Antibody mutations against ribonuclease P protein component 4

The target is ribonuclease P protein component 4 from a Candidatus Bathyarchaeota archaeon: MGGKLFKEIATEIIRDLLNRAEKIIKEDKDLSLAKRYAKLALDISTKCRIKLSYVSPHIICKKCETIMIPGKTCTIRIRSKRFKHLVITCLVCGRKIRKPVIY

The starting antibody Fv, numbered sequentially along each chain, is: VH: QVQLVQSGAEVKKPGASVKVSCKASGYTFDLLLVHWVRQAPGQGLEWIGKINPLKGDTHFNQKFEDRATLTVDRSTSTVYMELSSLRSEDTAVYYCAKLLPDLRLYWGQGTTVTVSS VL: DIQMTQSPSSLSASVGDRVTITCRTSGNDDDDLAWYQQKPGKAPKLLIYNTDSLDDAVPSRFSGSGSGTDYTLTISSLQPEDFATYYCQHLSEESITFGGGTKVEIK

Here is the predicted structure of the unmutated complex.
Amino acid sequence: MGGKLFKEIATEIIRDLLNRAEKIIKEDKDLSLAKRYAKLALDISTKCRIKLSYVSPHIICKKCETIMIPGKTCTIRIRSKRFKHLVITCLVCGRKIRKPVIY
Amino acid sequence: QVQLVQSGAEVKKPGASVKVSCKASGYTFDLLLVHWVRQAPGQGLEWIGKINPLKGDTHFNQKFEDRATLTVDRSTSTVYMELSSLRSEDTAVYYCAKLLPDLRLYWGQGTTVTVSS
Amino acid sequence: DIQMTQSPSSLSASVGDRVTITCRTSGNDDDDLAWYQQKPGKAPKLLIYNTDSLDDAVPSRFSGSGSGTDYTLTISSLQPEDFATYYCQHLSEESITFGGGTKVEIK
Repeated sequence: MGGKLFKEIATEIIRDLLNRAEKIIKEDKDLSLAKRYAKLALDISTKCRIKLSYVSPHIICKKCETIMIPGKTCTIRIRSKRFKHLVITCLVCGRKIRKPVIY
Repeated sequence: QVQLVQSGAEVKKPGASVKVSCKASGYTFDLLLVHWVRQAPGQGLEWIGKINPLKGDTHFNQKFEDRATLTVDRSTSTVYMELSSLRSEDTAVYYCAKLLPDLRLYWGQGTTVTVSS
Repeated sequence: DIQMTQSPSSLSASVGDRVTITCRTSGNDDDDLAWYQQKPGKAPKLLIYNTDSLDDAVPSRFSGSGSGTDYTLTISSLQPEDFATYYCQHLSEESITFGGGTKVEIK
């Protein structure tokens, strides 16, 4: 069984789905379709035990499963009070995602 | 450009219900969060609740949970706020507000609801 | 839920005075704080968003500052048209919270 090959194929499918979702959103098209693509990519990544952060720069809101596209479905703000970090606010559901700025 | 147009003023008797509409324009913005806020005469601003127009999920200020309903008609880009069992203290201007991509709120023009016997 | 304490509830000042209004939040949910001006019979007008960003066409005498739980709106030189009630507003993941308001009266 090609477990290594299976993960490679799954990775390419995940990337394609997320790229399609991004394009739909950037072209101001059907957000619900983009959301279905993002959800499918999440489901594949979970089933195949692939960490999305390793294969794609995209962020998906865990609550509403919307792909986070700055200026469209999310806003990014920089906080620097104690240490630099990003606050990503989902414009669809309002949830906030916090990521440290590393170097 | 985002525009929010609310339905006209309403006069209601105690115990009745009111349904206020908020029509949005803007392709992507039709699917972003909509908040409802009210202001009674001489009083401050009071948040009522929000709706996710994509799924219809709602969250309410606990004060209104039992009486408020938020719905969406995606085909017309319109959000509705219904408040039941009206009392005189529900007399207020009701605003819808849409979350913009930079987290500013864009406000509708307001709808005056008067509850009197 | 975020609790908001806005102070003072009212103040009197002369034209040209520096006016400072404060908002204290119960949370530390970053800098999603906005300031509104409201005149009688009018809808609230956004002045400041993201703590210190001026909205379009807002005069530069208005400024915002703060972080964490403590935020301020400053009017560097009060003008007659600045007679109004001011509200702070916090946007959390769950809800919007407004401060109780500050009525600014001109002496």

All structures and binding outcomes here are computed predictions rather than measurements.

What does light-chain p.Asp30Tyr, in CDR-L1, do to the starting design? It is predicted to bind worse and is dropped. An aromatic ring replaces a negative charge, but neither version can be placed reliably on the target, so no contact explains the result.

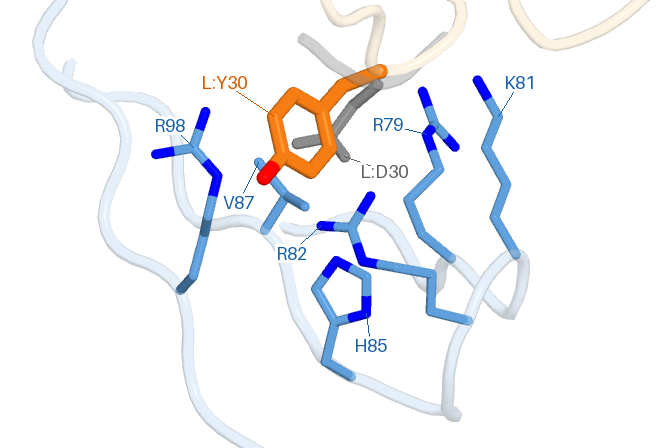
Light-chain p.Asp30Tyr is shown near target Arg79, His85 and Arg98, with the old side chain gray, the new one orange and target residues blue. Only one of the repeated predictions is pictured each time, with dashes for its possible hydrogen bonds; the discussion ignores those that don't recur across predictions.

How do heavy-chain p.Leu33Trp (CDR-H1) and light-chain p.Asp29Glu (CDR-L1) and p.Glu93Pro (CDR-L3) fare together? The set is expected to hurt and is discarded. It adds bulk, lengthens one acid and replaces another with a rigid ring. With the binding position still uncertain, no single mutation can be blamed.

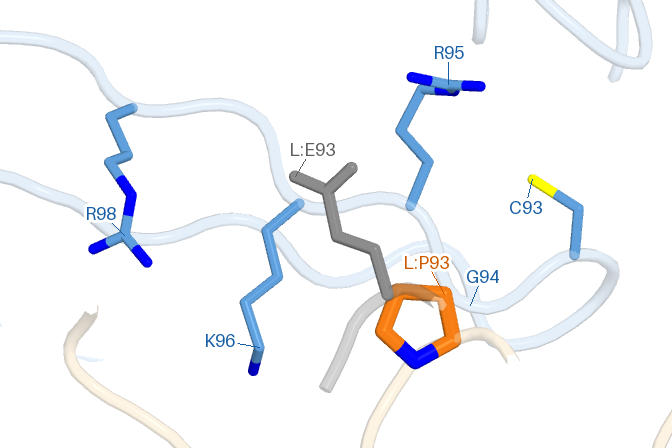
Light-chain p.Glu93Pro is shown with target Arg95, Lys96 and Arg98.

What about light-chain p.Asp29Tyr? Predicted binding is essentially unchanged, and the starting design stays. The aspartate has no dependable placement, while the tyrosine only grazes target Lys81, apparently too little to matter.

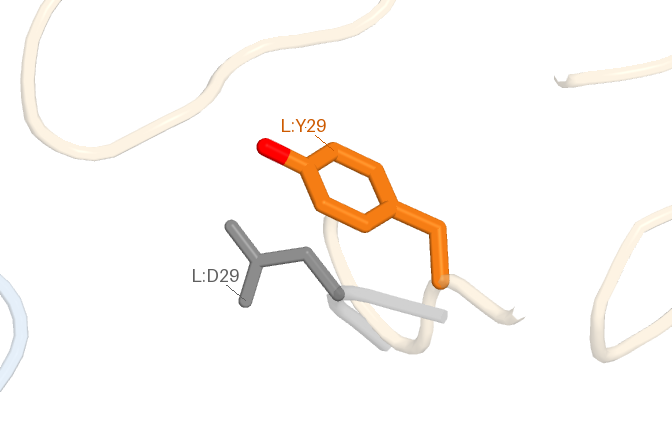
Light-chain p.Asp29Tyr is shown with the old binder laid onto the new pose and no target residue near enough to draw.

And light-chain p.Asp29Ile, at the same position? This mutation is computed to be unfavorable and is set aside. A branched hydrophobic group replaces the acid, but the model cannot settle on an interface for either, so the cause remains open.

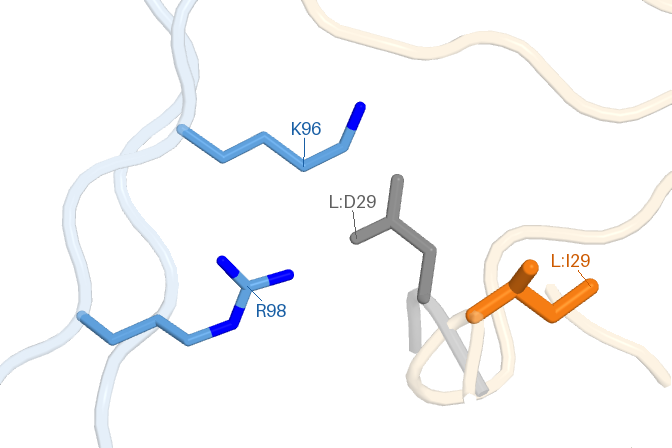
Light-chain p.Asp29Ile is shown with target Lys96 and Arg98.

What happens with heavy-chain p.Leu103Met, in CDR-H3? It is predicted to bind far better and becomes the best design so far. The antibody now takes up a defined position, with the methionine lying against Thr75 and Arg77 on a target strand. Its flexible chain may adapt well to threonine's methyl group and arginine's hydrocarbon stem, though the leucine offers no reliable contacts for comparison.

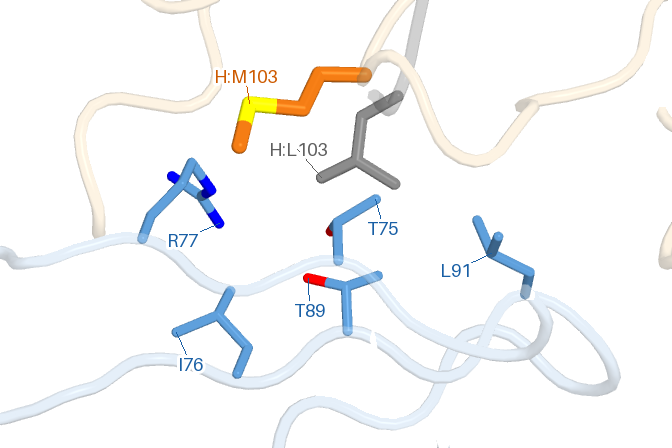
Heavy-chain p.Leu103Met is shown with target Thr75, Arg77 and Thr89.

What comes of pairing heavy-chain p.Asn52Ser (CDR-H2) with p.Asp102Gly (CDR-H3)? The pair is expected to enhance affinity and is carried forward. Where the asparagine rested against target Val92, the serine hydrogen-bonds to that residue's backbone. The aspartate had no lasting contact, whereas the glycine's backbone hydrogen-bonds to target Thr75 and Arg77. Smaller residues may let both loops approach more closely, but their contributions cannot be separated. Among other shifts, light-chain Asp30 gives up a salt bridge with target Arg77 and gains a hydrogen bond to target His85.

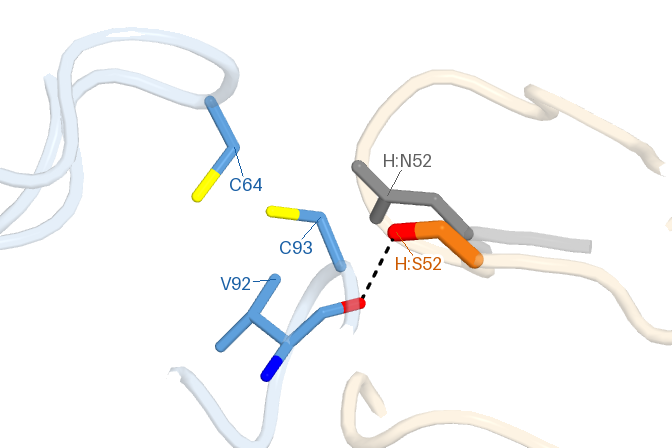
Heavy-chain p.Asn52Ser is shown with target Cys64, Val92 and Cys93.

What is the effect of light-chain p.Glu93His? It is expected to reduce affinity, so the glutamate stays. Glutamate lies against target Arg95 and Lys96 and forms a salt bridge with the arginine. Histidine merely brushes these two and target Gly94, and light-chain Asp31 loses its backbone hydrogen bond to target Arg79. A mostly neutral ring is probably a poor substitute for an acid beside this basic patch.

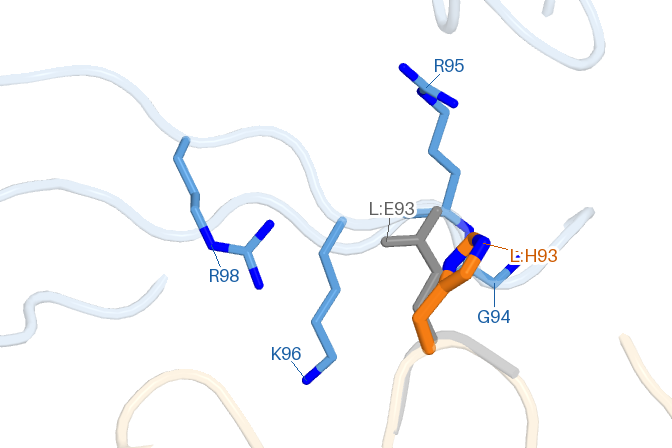
Light-chain p.Glu93His is shown with target Gly94, Arg95, Lys96 and Arg98.

How does the neighboring light-chain p.Ser92Gln fare? The design is predicted to bind worse and is not kept. Serine only skims target Lys96, and glutamine makes no consistent contact, so the effect may be indirect. Light-chain Asp29 loses its hold on target Arg79 and Lys81, and light-chain Asp30 its hydrogen bond to target His85. New contacts elsewhere apparently do not compensate.

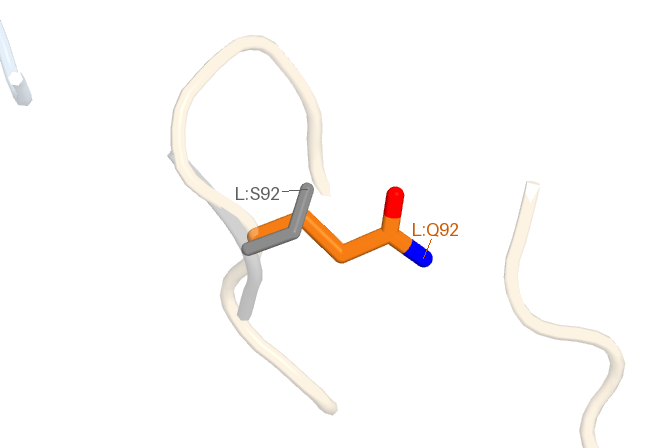
Light-chain p.Ser92Gln is shown with no target residue within drawing range.

What follows from heavy-chain p.Met103Leu, which restores the original residue? It is computed to be favorable and gives the best design so far. Leucine keeps methionine's contacts with target Thr75 and Thr89 but not Arg77, and the salt bridge to target Lys96 passes from light-chain Asp32 to Asp31. These contacts do not clearly explain the gain. Since methionine was preferred earlier, the choice seems to depend on the surroundings, which now include heavy-chain Ser52 and Gly102.

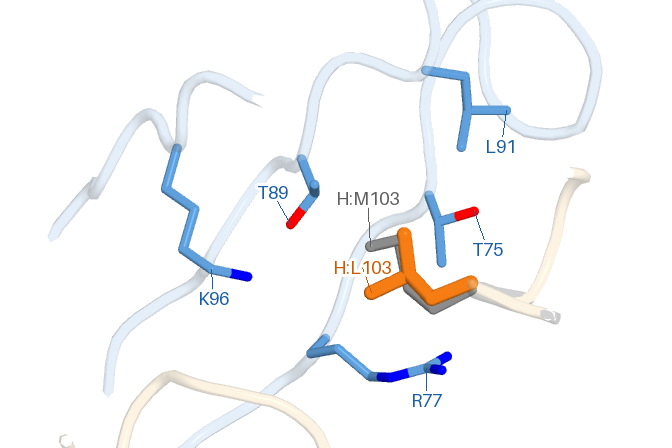
Heavy-chain p.Met103Leu is shown with target Thr75, Arg77 and Thr89.

What do heavy-chain p.Thr28Asn, p.Asp30Phe and p.Val34Asn do together in CDR-H1? The combination is predicted to be advantageous, and all three are retained. Threonine hardly reached target Asp28, but Asn28 hydrogen-bonds to the backbone of target Lys29 and Leu31 and rests against that leucine. Heavy-chain positions 30 and 34 make no sustained contact before or after. Elsewhere, heavy-chain Asp57 gains a salt bridge with target Lys63, and heavy-chain Leu33 stops packing against target Val92. This step alone cannot apportion the credit.

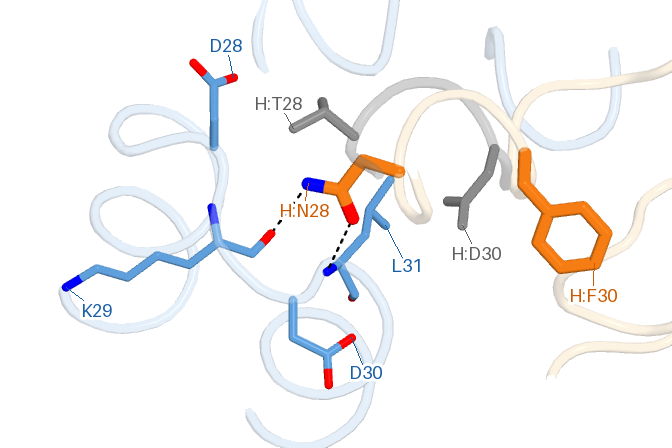
Heavy-chain p.Thr28Asn and p.Asp30Phe are shown with target Asp28, Lys29, Asp30 and Leu31.

What does heavy-chain p.Pro101Leu do in CDR-H3? It is expected to hurt, and proline remains. Both residues sit against target Gly71 and Leu91, so the local contacts say little. Heavy-chain Leu33 gains a backbone hydrogen bond with target Val92, while light-chain Asp29 loses its salt bridge with target Lys81. Proline's rigid ring may help hold the loop in a suitable shape.

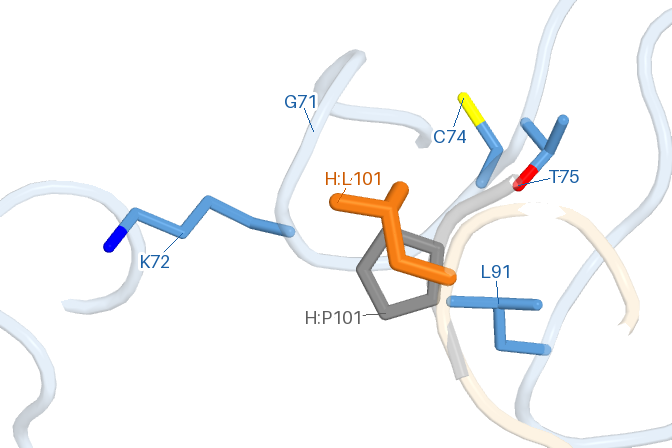
Heavy-chain p.Pro101Leu is shown with target Gly71, Lys72 and Leu91.

What if heavy-chain p.Asn28Thr is made alone? This reversal is computed to be unfavorable and is not adopted. Threonine keeps a hydrogen bond to the backbone of target Lys29 but loses both the bond and the packing at target Leu31. That isolates a contribution from asparagine, whose longer amide side chain probably spans this stretch of backbone better.

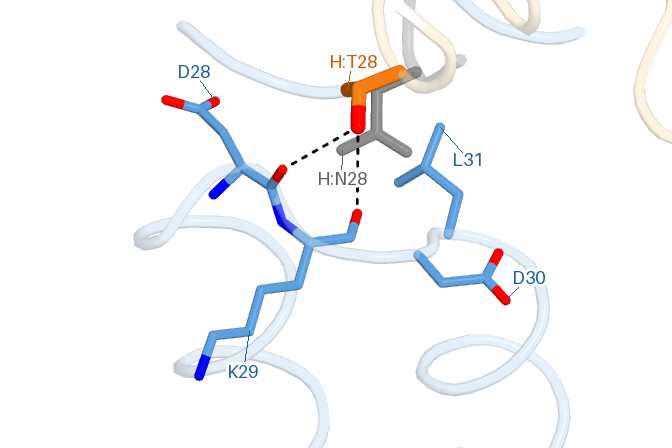
Heavy-chain p.Asn28Thr is shown with target Lys29 and Leu31.

How does heavy-chain p.Asn28Thr fare alongside p.Leu31Ile and p.Leu33Phe in the same loop? The trio is predicted to bind far worse and is rejected. Beforehand, heavy-chain Asn28 and Leu31 both engage target Leu31, while heavy-chain Leu33 touches target Cys93 and pairs backbones with target Leu91. Afterward, no reliable complex forms in the model. The drop exceeds that from p.Asn28Thr alone, suggesting that the altered branching, the added ring or both fit poorly.

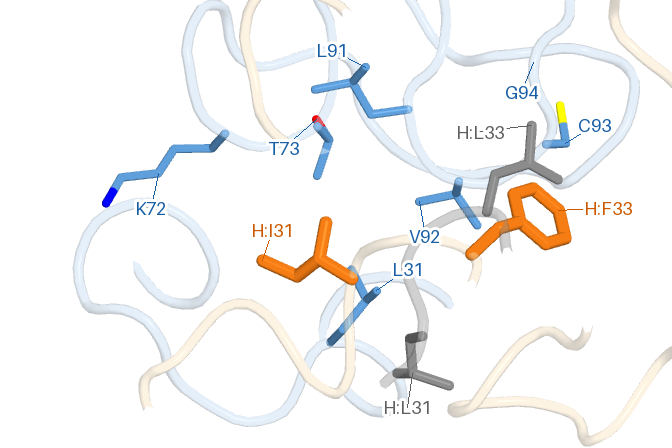
Heavy-chain p.Leu33Phe and p.Leu31Ile are shown with target Leu31, Leu91, Val92 and Cys93.

What results from heavy-chain p.Ser52Met with p.Leu99Arg, the latter in CDR-H3? They are expected to reduce affinity, and neither is kept. Methionine packs against target Cys64, Val92 and Cys93 but lacks serine's hydrogen bond to the Val92 backbone. Arginine touches target Leu91 as leucine did, yet brings a positive charge near target Lys96. Despite some new contacts, the salt bridges to target Lys63 and Arg79 disappear. Lost bonds and charge repulsion are both plausible causes.

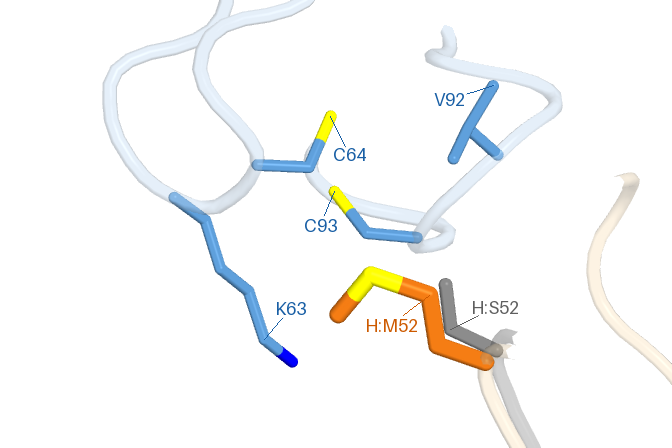
Heavy-chain p.Ser52Met is shown with target Lys63, Cys64, Val92 and Cys93.

And heavy-chain p.Leu103Phe? It is predicted to be damaging, so leucine stays. The ring adds target Arg77 to the existing contacts with Thr75 and Thr89, and light-chain Asp30 and Asp32 gain interactions, but heavy-chain Gly102 loses its backbone hydrogen bond to target Arg77. A rigid aromatic group may crowd a site that accommodates leucine or methionine.

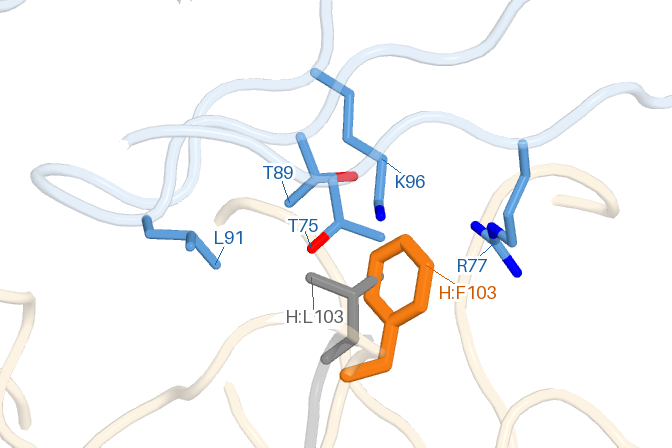
Heavy-chain p.Leu103Phe is shown with target Thr75, Arg77 and Thr89.

What happens when heavy-chain p.Leu33Gly and p.Pro101Gln join light-chain p.Asp29Glu? The set is computed to be strongly unfavorable and is discarded. The original residues engage target Leu91 and Cys93, Gly71 and Leu91, and Arg79 and Lys81, respectively; with the replacements, the binding position becomes uncertain. Removing hydrophobic packing and loosening two loops could explain this, though no mutation is isolated.

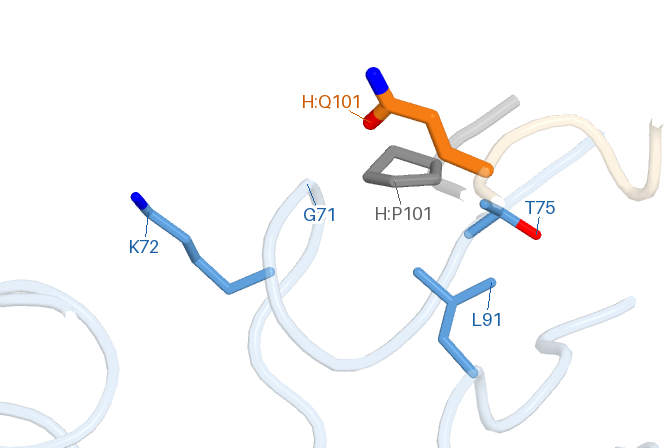
Heavy-chain p.Pro101Gln is shown with target Gly71, Thr75 and Leu91.

The best design overall comes from the tenth step and is predicted to bind far better than the start, with a confidently modelled interface. It carries heavy-chain p.Thr28Asn, p.Asp30Phe, p.Val34Asn, p.Asn52Ser and p.Asp102Gly, with the light chain unchanged.

Its sequence is: VH: QVQLVQSGAEVKKPGASVKVSCKASGYNFFLLLNHWVRQAPGQGLEWIGKISPLKGDTHFNQKFEDRATLTVDRSTSTVYMELSSLRSEDTAVYYCAKLLPGLRLYWGQGTTVTVSS VL: DIQMTQSPSSLSASVGDRVTITCRTSGNDDDDLAWYQQKPGKAPKLLIYNTDSLDDAVPSRFSGSGSGTDYTLTISSLQPEDFATYYCQHLSEESITFGGGTKVEIK

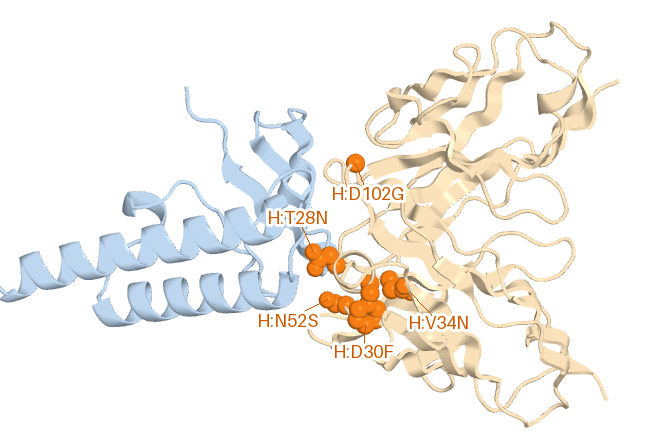
The whole final complex is shown with the target pale blue, the binder pale orange and side chains that differ from the start as orange spheres.

What, then, does this target want from a binder? Around target Leu31, Leu91, Val92 and Cys93, the predictions favor aliphatic packing from heavy-chain leucines 31, 32, 33, 54 and 99, together with Pro101. They favor compact residues for hydrogen bonding: heavy-chain Asn28 and Ser52 reach exposed target backbone, and the backbone of heavy-chain Gly102 meets target Thr75 and Arg77. Beside it, heavy-chain position 103 suits an aliphatic side chain, with leucine preferred in the final setting.

The target's basic surface is predicted to suit acids: light-chain Asp29 at target Lys81, Asp30 at target Arg98, Asp32 at target Arg77 and Arg79, and Glu93 beside target Arg95 and Lys96, along with heavy-chain Asp57 at target Lys63. The predictions argue against removing the acid at light-chain 93, enlarging light-chain Ser92, replacing heavy-chain Pro101 or placing a ring at heavy-chain 103. On evidence from combined mutations only, they also discourage reshaping heavy-chain Leu33, adding bulk at heavy-chain 52 and putting positive charge near target Lys96.